Redesigning an antibody against an Lcl C-terminal domain

The target was a bacterial Lcl C-terminal domain-containing protein.

Target sequence: MEERFIVEKDKVVLDKQTGLMWQRGASTDRIVWKDGFEYIQKLNADNFGGYIDWRYPTKEELASLIVPDENRISGLYIDPVFEKQRNCWSSTQCEGHGHQACYADFYYGDMYVVEENYANFFVRAVRTGNGD

Starting antibody Fv, numbered sequentially along each chain: VH: EVQLVQSGAEVKKPGSSVKVSCKASGGTFSKYVISWVRQAPGQGLEWMGVIILIFGTTNYAQKFQGRVTITADESTSTAYMELSSLRSEDTAVYYCARNGEGSYNILSFDYWGQGTLVTVSS VL: NFMLTQPHSVSESPGKTVTISCTRSSGSKKRPNFQWYQQRPGSAPTTVIYDDGKRPSGVPDRFSGSIDSSSNSASLTISGLKTEDEADYYCQSSDLKLYTAVFGGGTKLTVL

The two are predicted to dock like this:
Amino acid sequence: MEERFIVEKDKVVLDKQTGLMWQRGASTDRIVWKDGFEYIQKLNADNFGGYIDWRYPTKEELASLIVPDENRISGLYIDPVFEKQRNCWSSTQCEGHGHQACYADFYYGDMYVVEENYANFFVRAVRTGNGD
Amino acid sequence: EVQLVQSGAEVKKPGSSVKVSCKASGGTFSKYVISWVRQAPGQGLEWMGVIILIFGTTNYAQKFQGRVTITADESTSTAYMELSSLRSEDTAVYYCARNGEGSYNILSFDYWGQGTLVTVSS
Amino acid sequence: NFMLTQPHSVSESPGKTVTISCTRSSGSKKRPNFQWYQQRPGSAPTTVIYDDGKRPSGVPDRFSGSIDSSSNSASLTISGLKTEDEADYYCQSSDLKLYTAVFGGGTKLTVL
Repeated sequence: MEERFIVEKDKVVLDKQTGLMWQRGASTDRIVWKDGFEYIQKLNADNFGGYIDWRYPTKEELASLIVPDENRISGLYIDPVFEKQRNCWSSTQCEGHGHQACYADFYYGDMYVVEENYANFFVRAVRTGNGD
Repeated sequence: EVQLVQSGAEVKKPGSSVKVSCKASGGTFSKYVISWVRQAPGQGLEWMGVIILIFGTTNYAQKFQGRVTITADESTSTAYMELSSLRSEDTAVYYCARNGEGSYNILSFDYWGQGTLVTVSS
Repeated sequence: NFMLTQPHSVSESPGKTVTISCTRSSGSKKRPNFQWYQQRPGSAPTTVIYDDGKRPSGVPDRFSGSIDSSSNSASLTISGLKTEDEADYYCQSSDLKLYTAVFGGGTKLTVL
């Protein structure tokens, strides 16, 4: 079987199943949802991993990182090539009351919603890989 | 110093309604998630429903759907639970319980009210 | 839409360790959430474990919670049992997509 995730430059993870490239880590701090856009701008300004086209992942993109089995060492439902951030924001706002945004909880292994100013979560950036 | 202080005991007749209050202090009420939980004599805890102030929504356990109404008054930092069409089996202690700021599991209760005994008897 | 199953009662001697189990009836193999509440006779419940293992201020570290995702279950462990620990213990879990909560039936802990 071919490995799904390949670490490149120690900073970037290629997901061969989706063709997406991910930050291996995330934002240094947990931040409110709206601040994730500024984080992405800073990441591109710094040419993180040699790239300038990082984006705030959608809920569908972020959900693709949730795996069926908990990793025995980290206790998280994400491949161990990634750093151990538990909660990550998506850029997706959810329909309904107020200002709700979608996020991943890798400890529970699912996607959830919360009022966007209530919580502080990490942001793990994504980009479309160049593999045509 | 979070506190949840409930209204006093009530005696009600079958077919009537009861409205129990839960006054909160010591936090930011608009961020509270307040559940109501009851306990019949000699029985366990039974979740009735929730008001999620940060979402502006309520949700009720199926057993109580149509009979329970949970509301809140932000100006007085008070939540209310009203149960209608009372029966003798509704005799119970009614508790409010909250989740406050910063919890990612919003249906995890960190503080409880003292309880309100509601007795339904003819 | 699930049920939580607890043993009806458990007992143990002072100074010993007891474990109270709680099993969720359905759902995926992914980690469930669990909370634990203590209720002494005639009193309101108090929280002993929230967020799957955290203790509120004032709860001694001899109380601990653990989750077993593979068995869809949780355990409350009380070491160094004291007579004051004699109480009913309830597990609770929630569906954070539907915003519903469920309590277990409770476990009476007797300290002999």

None of these antibodies was made or tested, so every structure and outcome is a prediction.

The first variant carried heavy T57S, which removed a methyl group from a CDR-H2 threonine resting against target H97. According to the prediction, it bound about as well as the starting design, which remained the incumbent, the design to beat. The serine made no lasting contact, suggesting that touching H97 had been worth little.

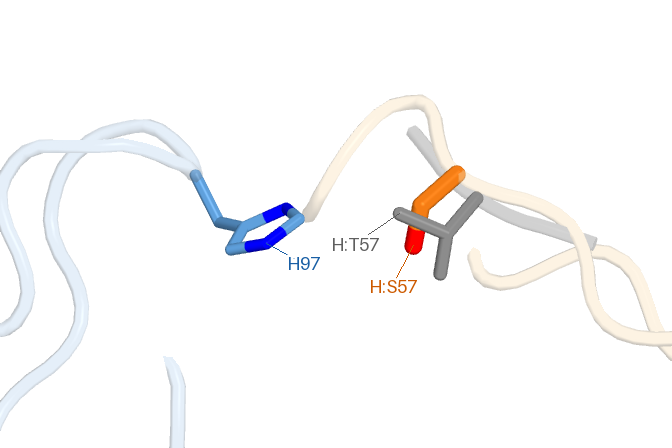
Heavy T57S beside target H97, with the old side chain in gray, the new one in orange and the target in blue. These views use one predicted model apiece and draw its polar contacts as dashes; only those that persist from model to model count as bonds in the text.

Next came heavy G100L/heavy S103G/light K29T. In CDR-H3, the backbone of G100 hydrogen-bonded to target Y118, which S103 only grazed. In CDR-L1, the backbone of K29 bonded to target Y77. Following these replacements, predicted binding fell sharply, and the antibody could not be placed reliably on the target. Removing one glycine and adding another may have reshaped CDR-H3, but no single replacement could be blamed.

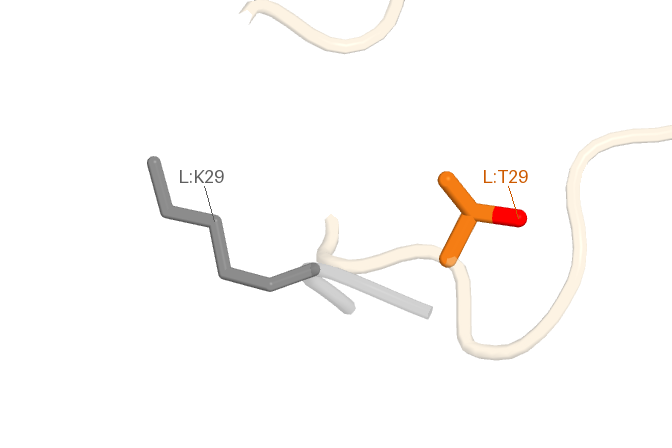
Light K29T, overlaid on the incumbent's pose, with no target residue near enough to draw.

Heavy Y104P/light K30V/light N33L altered the same two loops. Heavy Y104 lay against target F121, and light N33 against target Y108. Light K30 touched target Y77 and G109 and hydrogen-bonded to the G109 backbone. The verdict on this variant was much worse predicted binding, with no dependable model of the complex. Losing an aromatic ring, constraining a loop with proline or shortening the lysine could each have contributed.

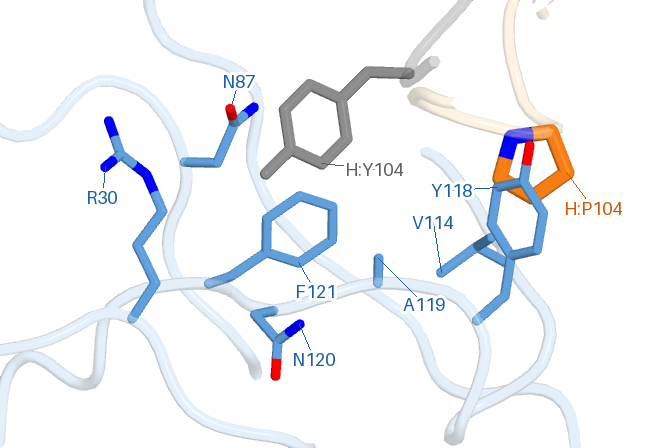
Heavy Y104P, overlaid on the incumbent's pose, near target V114, Y118, A119 and F121.

Heavy I106S/light R31Y/light P32V involved residues with very different roles. Heavy I106 had no steady partner, and light P32 just brushed target Y108. Light R31, however, formed a salt bridge with target E70 and hydrogen-bonded to the backbones of target G75 and Y107. It also nestled among target Y77, Y107 and Y108, bonding to Y77 through its own backbone. The prediction had this variant binding far worse than the incumbent, in no trustworthy orientation. The arginine was the natural suspect, since tyrosine lacks its charge, though the three replacements were not separated.

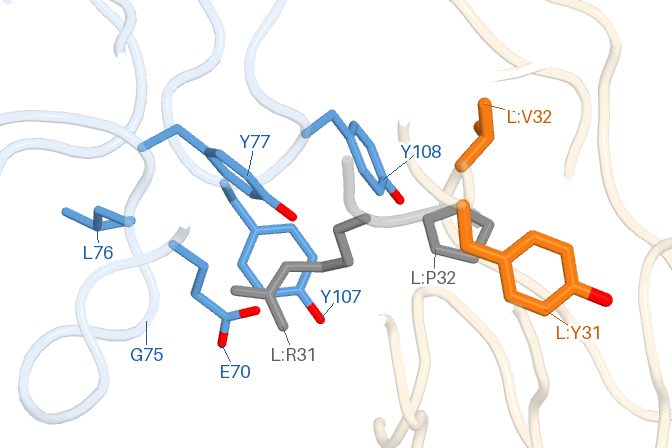
Light R31Y/P32V, overlaid on the incumbent's pose, near target E70, G75, Y77, Y107 and Y108.

Light N33D turned the CDR-L1 amide beside target Y108 into an acid of nearly the same shape. Following this replacement, predicted binding was enhanced, and the variant became the incumbent. The aspartate still leaned on Y108, while light K29 and K30 lost their hydrogen bonds to target Y77 and G109, respectively, and light R31 eased away from Y108. These contacts did not explain the gain. One possibility is that a negative charge helped settle a loop rich in lysine and arginine.

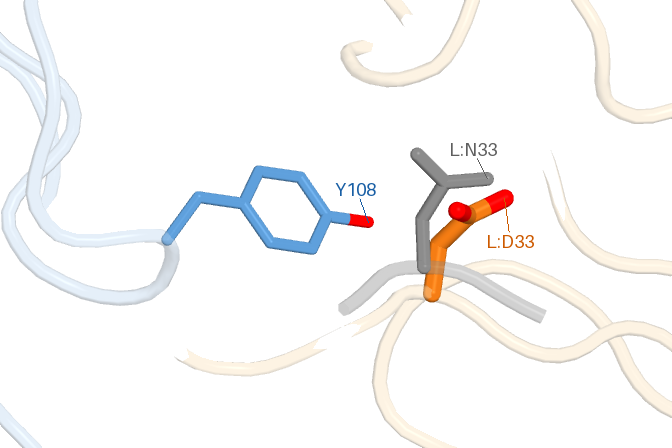
Light N33D beside target Y108.

Heavy F55Y added a hydroxyl to a CDR-H2 ring that sat against target Q100, V113 and V114. According to the prediction, this variant bound better than the incumbent, and it took over with light N33D retained. The tyrosine lay against target H99 and E115 and hydrogen-bonded to target N117. Heavy V33 and I106 replaced heavy K31 and I54 in packing against target Y118, and light Y99 gained a bond to the backbone of target V113. The hydroxyl probably suited this polar patch, although the wider rearrangement may have mattered too.

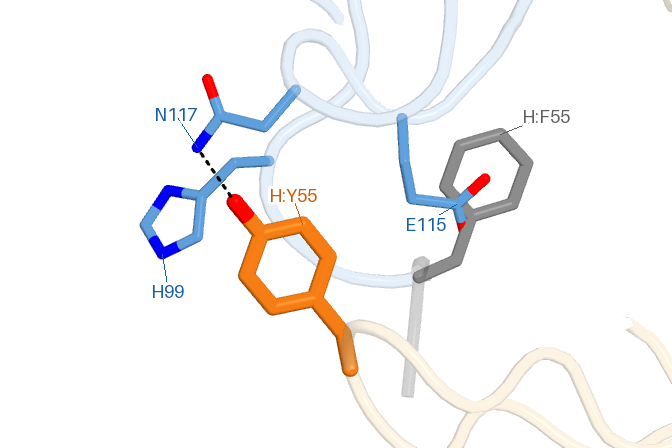
Heavy F55Y with target H99, E115 and N117, the earlier antibody overlaid on the new pose.

Heavy K31S/heavy E101D/light L96R spanned CDR-H1, CDR-H3 and CDR-L3. Heavy K31 now only skimmed target N117 and Y118, heavy E101 made no lasting contact, and light L96 rested on target Y108 and Y112. Here the upshot was far better predicted binding, and all three replacements joined the incumbent.

The antibody shifted on the target. Heavy S31 sat against Y118 and bonded to it through its own backbone, while light R96 kept both tyrosine contacts and added a hydrogen bond to Y112. Heavy Y104 reached target V114, and heavy N105 reached target Y112. Heavy Y55 traded target H99 and N117 for Q100, and heavy V33 left Y118. The small serine may have allowed a closer approach, and arginine can both lie along aromatic rings and donate hydrogen bonds, but the credit belonged to the set.

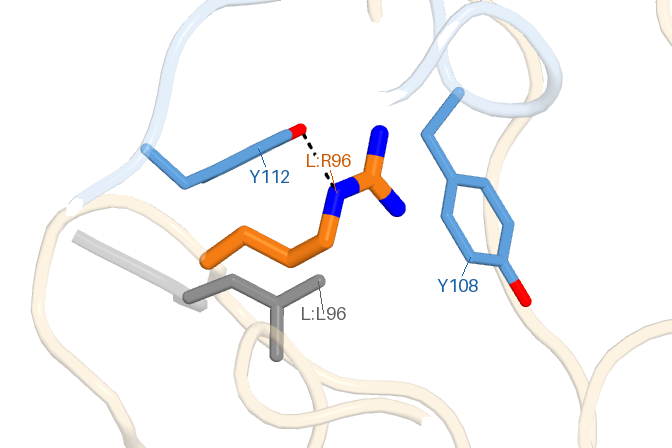
Light L96R with target Y108 and Y112.

Heavy Y55S/light R31S/light D52M replaced three interface residues. Heavy Y55 touched target Q100 and E115, bonding to the latter's backbone, and light R31 held its network around target E70. Light D52, in CDR-L2, formed a salt bridge with target R86 and touched target Y107. Following these replacements, computed binding was greatly reduced, and no credible complex emerged. Giving up a ring and both charged side chains was probably too much, though their separate costs were unknown.

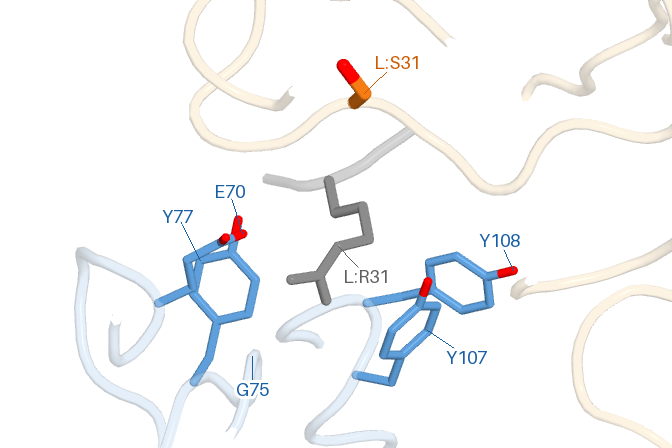
Light R31S, overlaid on the incumbent's pose, near target E70, G75, Y77, Y107 and Y108.

Light K30F put an aromatic ring where a lysine ran alongside target Y77 and G109. The prediction placed this variant far below the incumbent and left its position on the target uncertain. This spot may need a slender, flexible or positively charged side chain, which would also fit the earlier variant containing valine here.

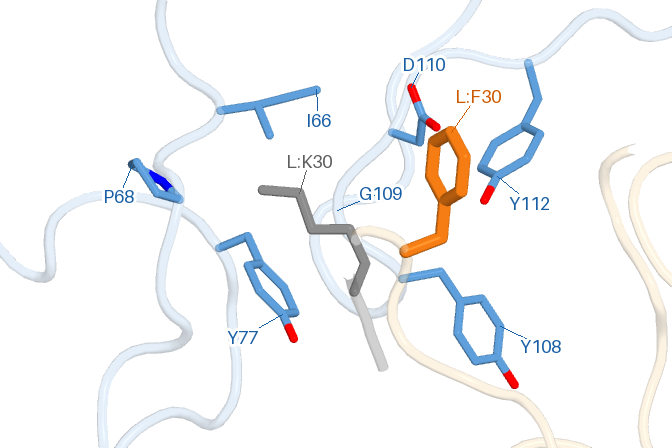
Light K30F, overlaid on the incumbent's pose, near target I66, P68, Y77, G109 and D110.

Heavy D101Y replaced a CDR-H3 aspartate that had no steady contact with the target. The result was much weaker predicted binding. The tyrosine found no partner either, so the contacts offered no explanation. Since both glutamate and aspartate had served in incumbents, an acid here may have supported the loop's shape or charge balance.

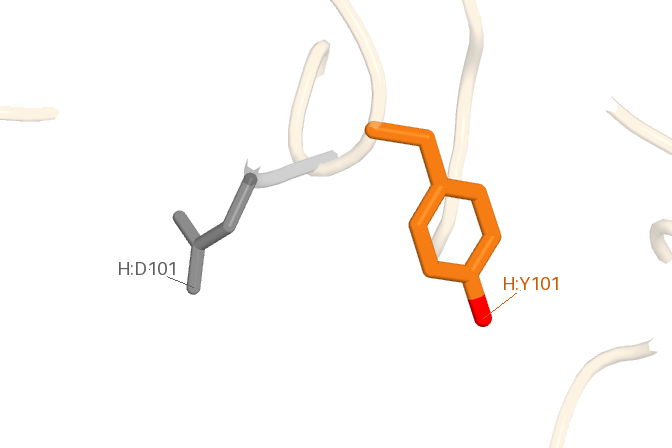
Heavy D101Y, the earlier antibody overlaid on the new pose, with no target residue near enough to draw.

In heavy G102L/heavy Y104R/light D52N, the outgoing glycine had no stable contact, the tyrosine covered target V114, Y118, A119 and F121, and the aspartate paired with target R86 beside Y107. According to the prediction, the variant bound far worse than the incumbent. Heavy L102 reached Y118, light N52 hydrogen-bonded to Y107, and light K97 paired with target D110. However, heavy R104 held on to nothing, the salt bridges from light D51 and D52 to R86 disappeared, and heavy N105 and I106 slipped off target Y112 and Y108. The lost packing and charge pairing probably outweighed the additions.

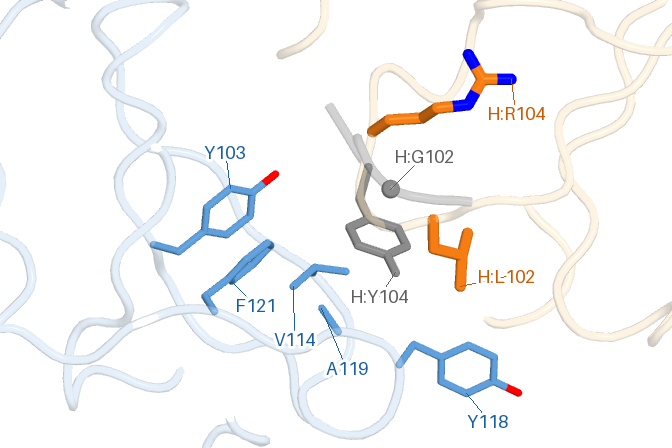
Heavy G102L/Y104R with target Y103, V114, Y118, A119 and F121.

Heavy S31K/heavy N105I/light R96L restored two starting residues and changed a CDR-H3 asparagine that hydrogen-bonded to target D105 and touched target Y112. Heavy S31 had been bonded to target Y118, and light R96 to Y112. Following these replacements, modelled binding dropped steeply. Heavy K31 touched Y118 without the hydrogen bond, light L96 scarcely reached Y112, and heavy I105 pressed against target Y103, D105, Y108 and Y112. Polar contacts vanished at every replaced position, and any of those losses could have mattered.

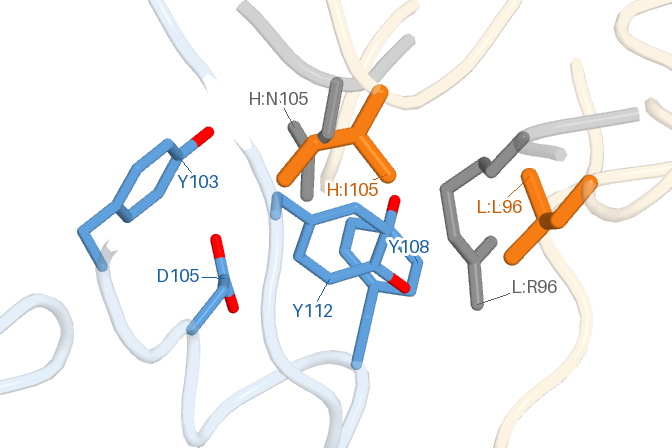
Heavy N105I/light R96L with target Y103, D105, Y108 and Y112.

Heavy N105I then appeared alone, replacing the same partner of target D105 and Y112. It came out far behind the incumbent in predicted binding, so this replacement was costly even by itself. The isoleucine again touched target Y103, D105, Y108 and Y112, while light R31 lost its packing against Y108. Although it had more neighbors than the asparagine, isoleucine probably covered the target's aspartate without offering a hydrogen bond in return.

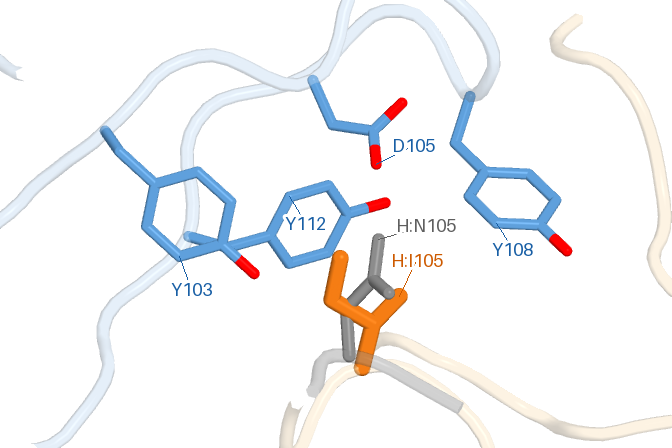
Heavy N105I with target Y103, D105, Y108 and Y112.

Light R96W exchanged the arginine that lay on target Y108 and Y112, and bonded to the latter, for tryptophan. By the prediction, this variant bound much worse than the incumbent, with no reliable structure to inspect. Leucine and arginine had both fitted here, so the broad, rigid ring may have been too bulky.

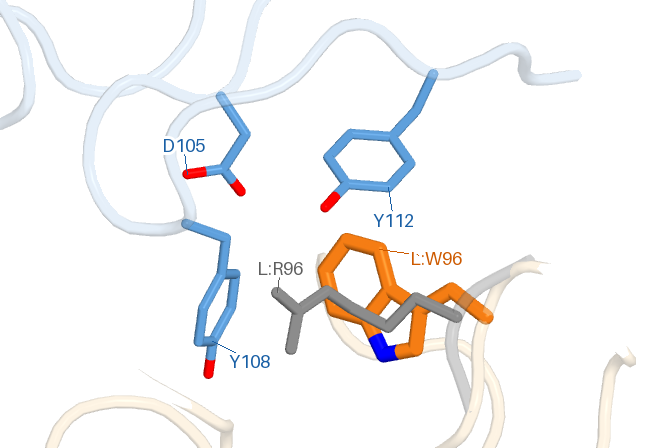
Light R96W, overlaid on the incumbent's pose, near target D105, Y108 and Y112.

Light R31H changed only the arginine that engaged target E70, G75, Y77, Y107 and Y108. Following this replacement, predicted binding was severely reduced, and the complex could not be modelled with confidence. Histidine is shorter and mostly neutral, so it probably could not sustain the salt bridge and the bonds to the target's backbone. The same reasoning fitted the variants containing tyrosine or serine here.

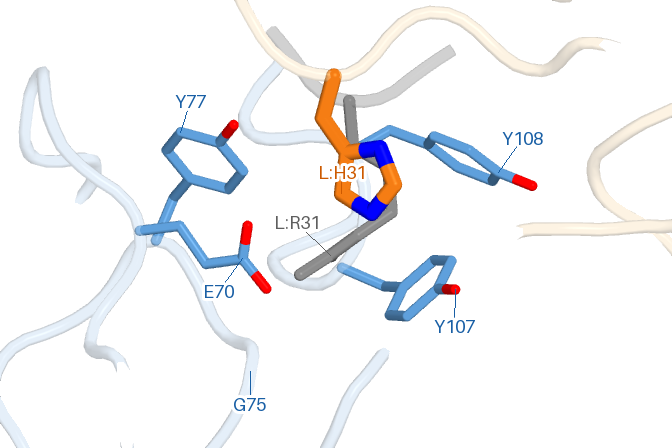
Light R31H with target E70, G75, Y77, Y107 and Y108.

The best design overall carried heavy K31S/F55Y/E101D and light N33D/L96R. It was predicted to bind far better than the starting antibody, with a confidently modelled interface.

Final sequence: VH: EVQLVQSGAEVKKPGSSVKVSCKASGGTFSSYVISWVRQAPGQGLEWMGVIILIYGTTNYAQKFQGRVTITADESTSTAYMELSSLRSEDTAVYYCARNGDGSYNILSFDYWGQGTLVTVSS VL: NFMLTQPHSVSESPGKTVTISCTRSSGSKKRPDFQWYQQRPGSAPTTVIYDDGKRPSGVPDRFSGSIDSSSNSASLTISGLKTEDEADYYCQSSDRKLYTAVFGGGTKLTVL

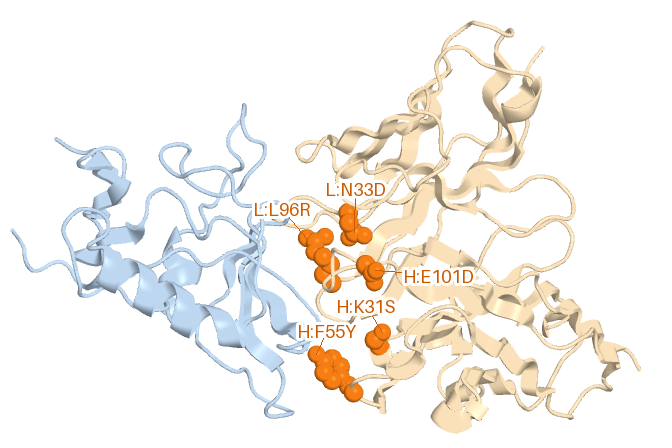
The final complex, with the target in pale blue, the antibody in pale orange and the side chains that differ from the start as orange spheres.

On the light chain, the predictions favored arginine at 31 to pair with target E70 and bond to the backbone among the nearby tyrosines. They preferred a flexible lysine at 30 and aspartate at 33. The best design also had aspartates at light 51 and 52 facing target R86, and arginine at light 96 across target Y108 and Y112, although the aspartates were never varied alone and the arginine's advantage over leucine was not isolated.

On the heavy chain, they favored tyrosine at 55 near target Q100 and E115, and a hydrogen-bonding asparagine at 105 opposite target D105. An acid was preferred to tyrosine at 101, despite making no steady contact. Combined replacements also pointed to a small residue at heavy 31 beside target Y118, and an aromatic ring at heavy 104 over target V114, Y118, A119 and F121. The changes to avoid were bulky rings at light 30, light 96 or heavy 101, loss of the arginine at light 31, and extra hydrophobic contact bought at the price of a hydrogen bond to a charged partner.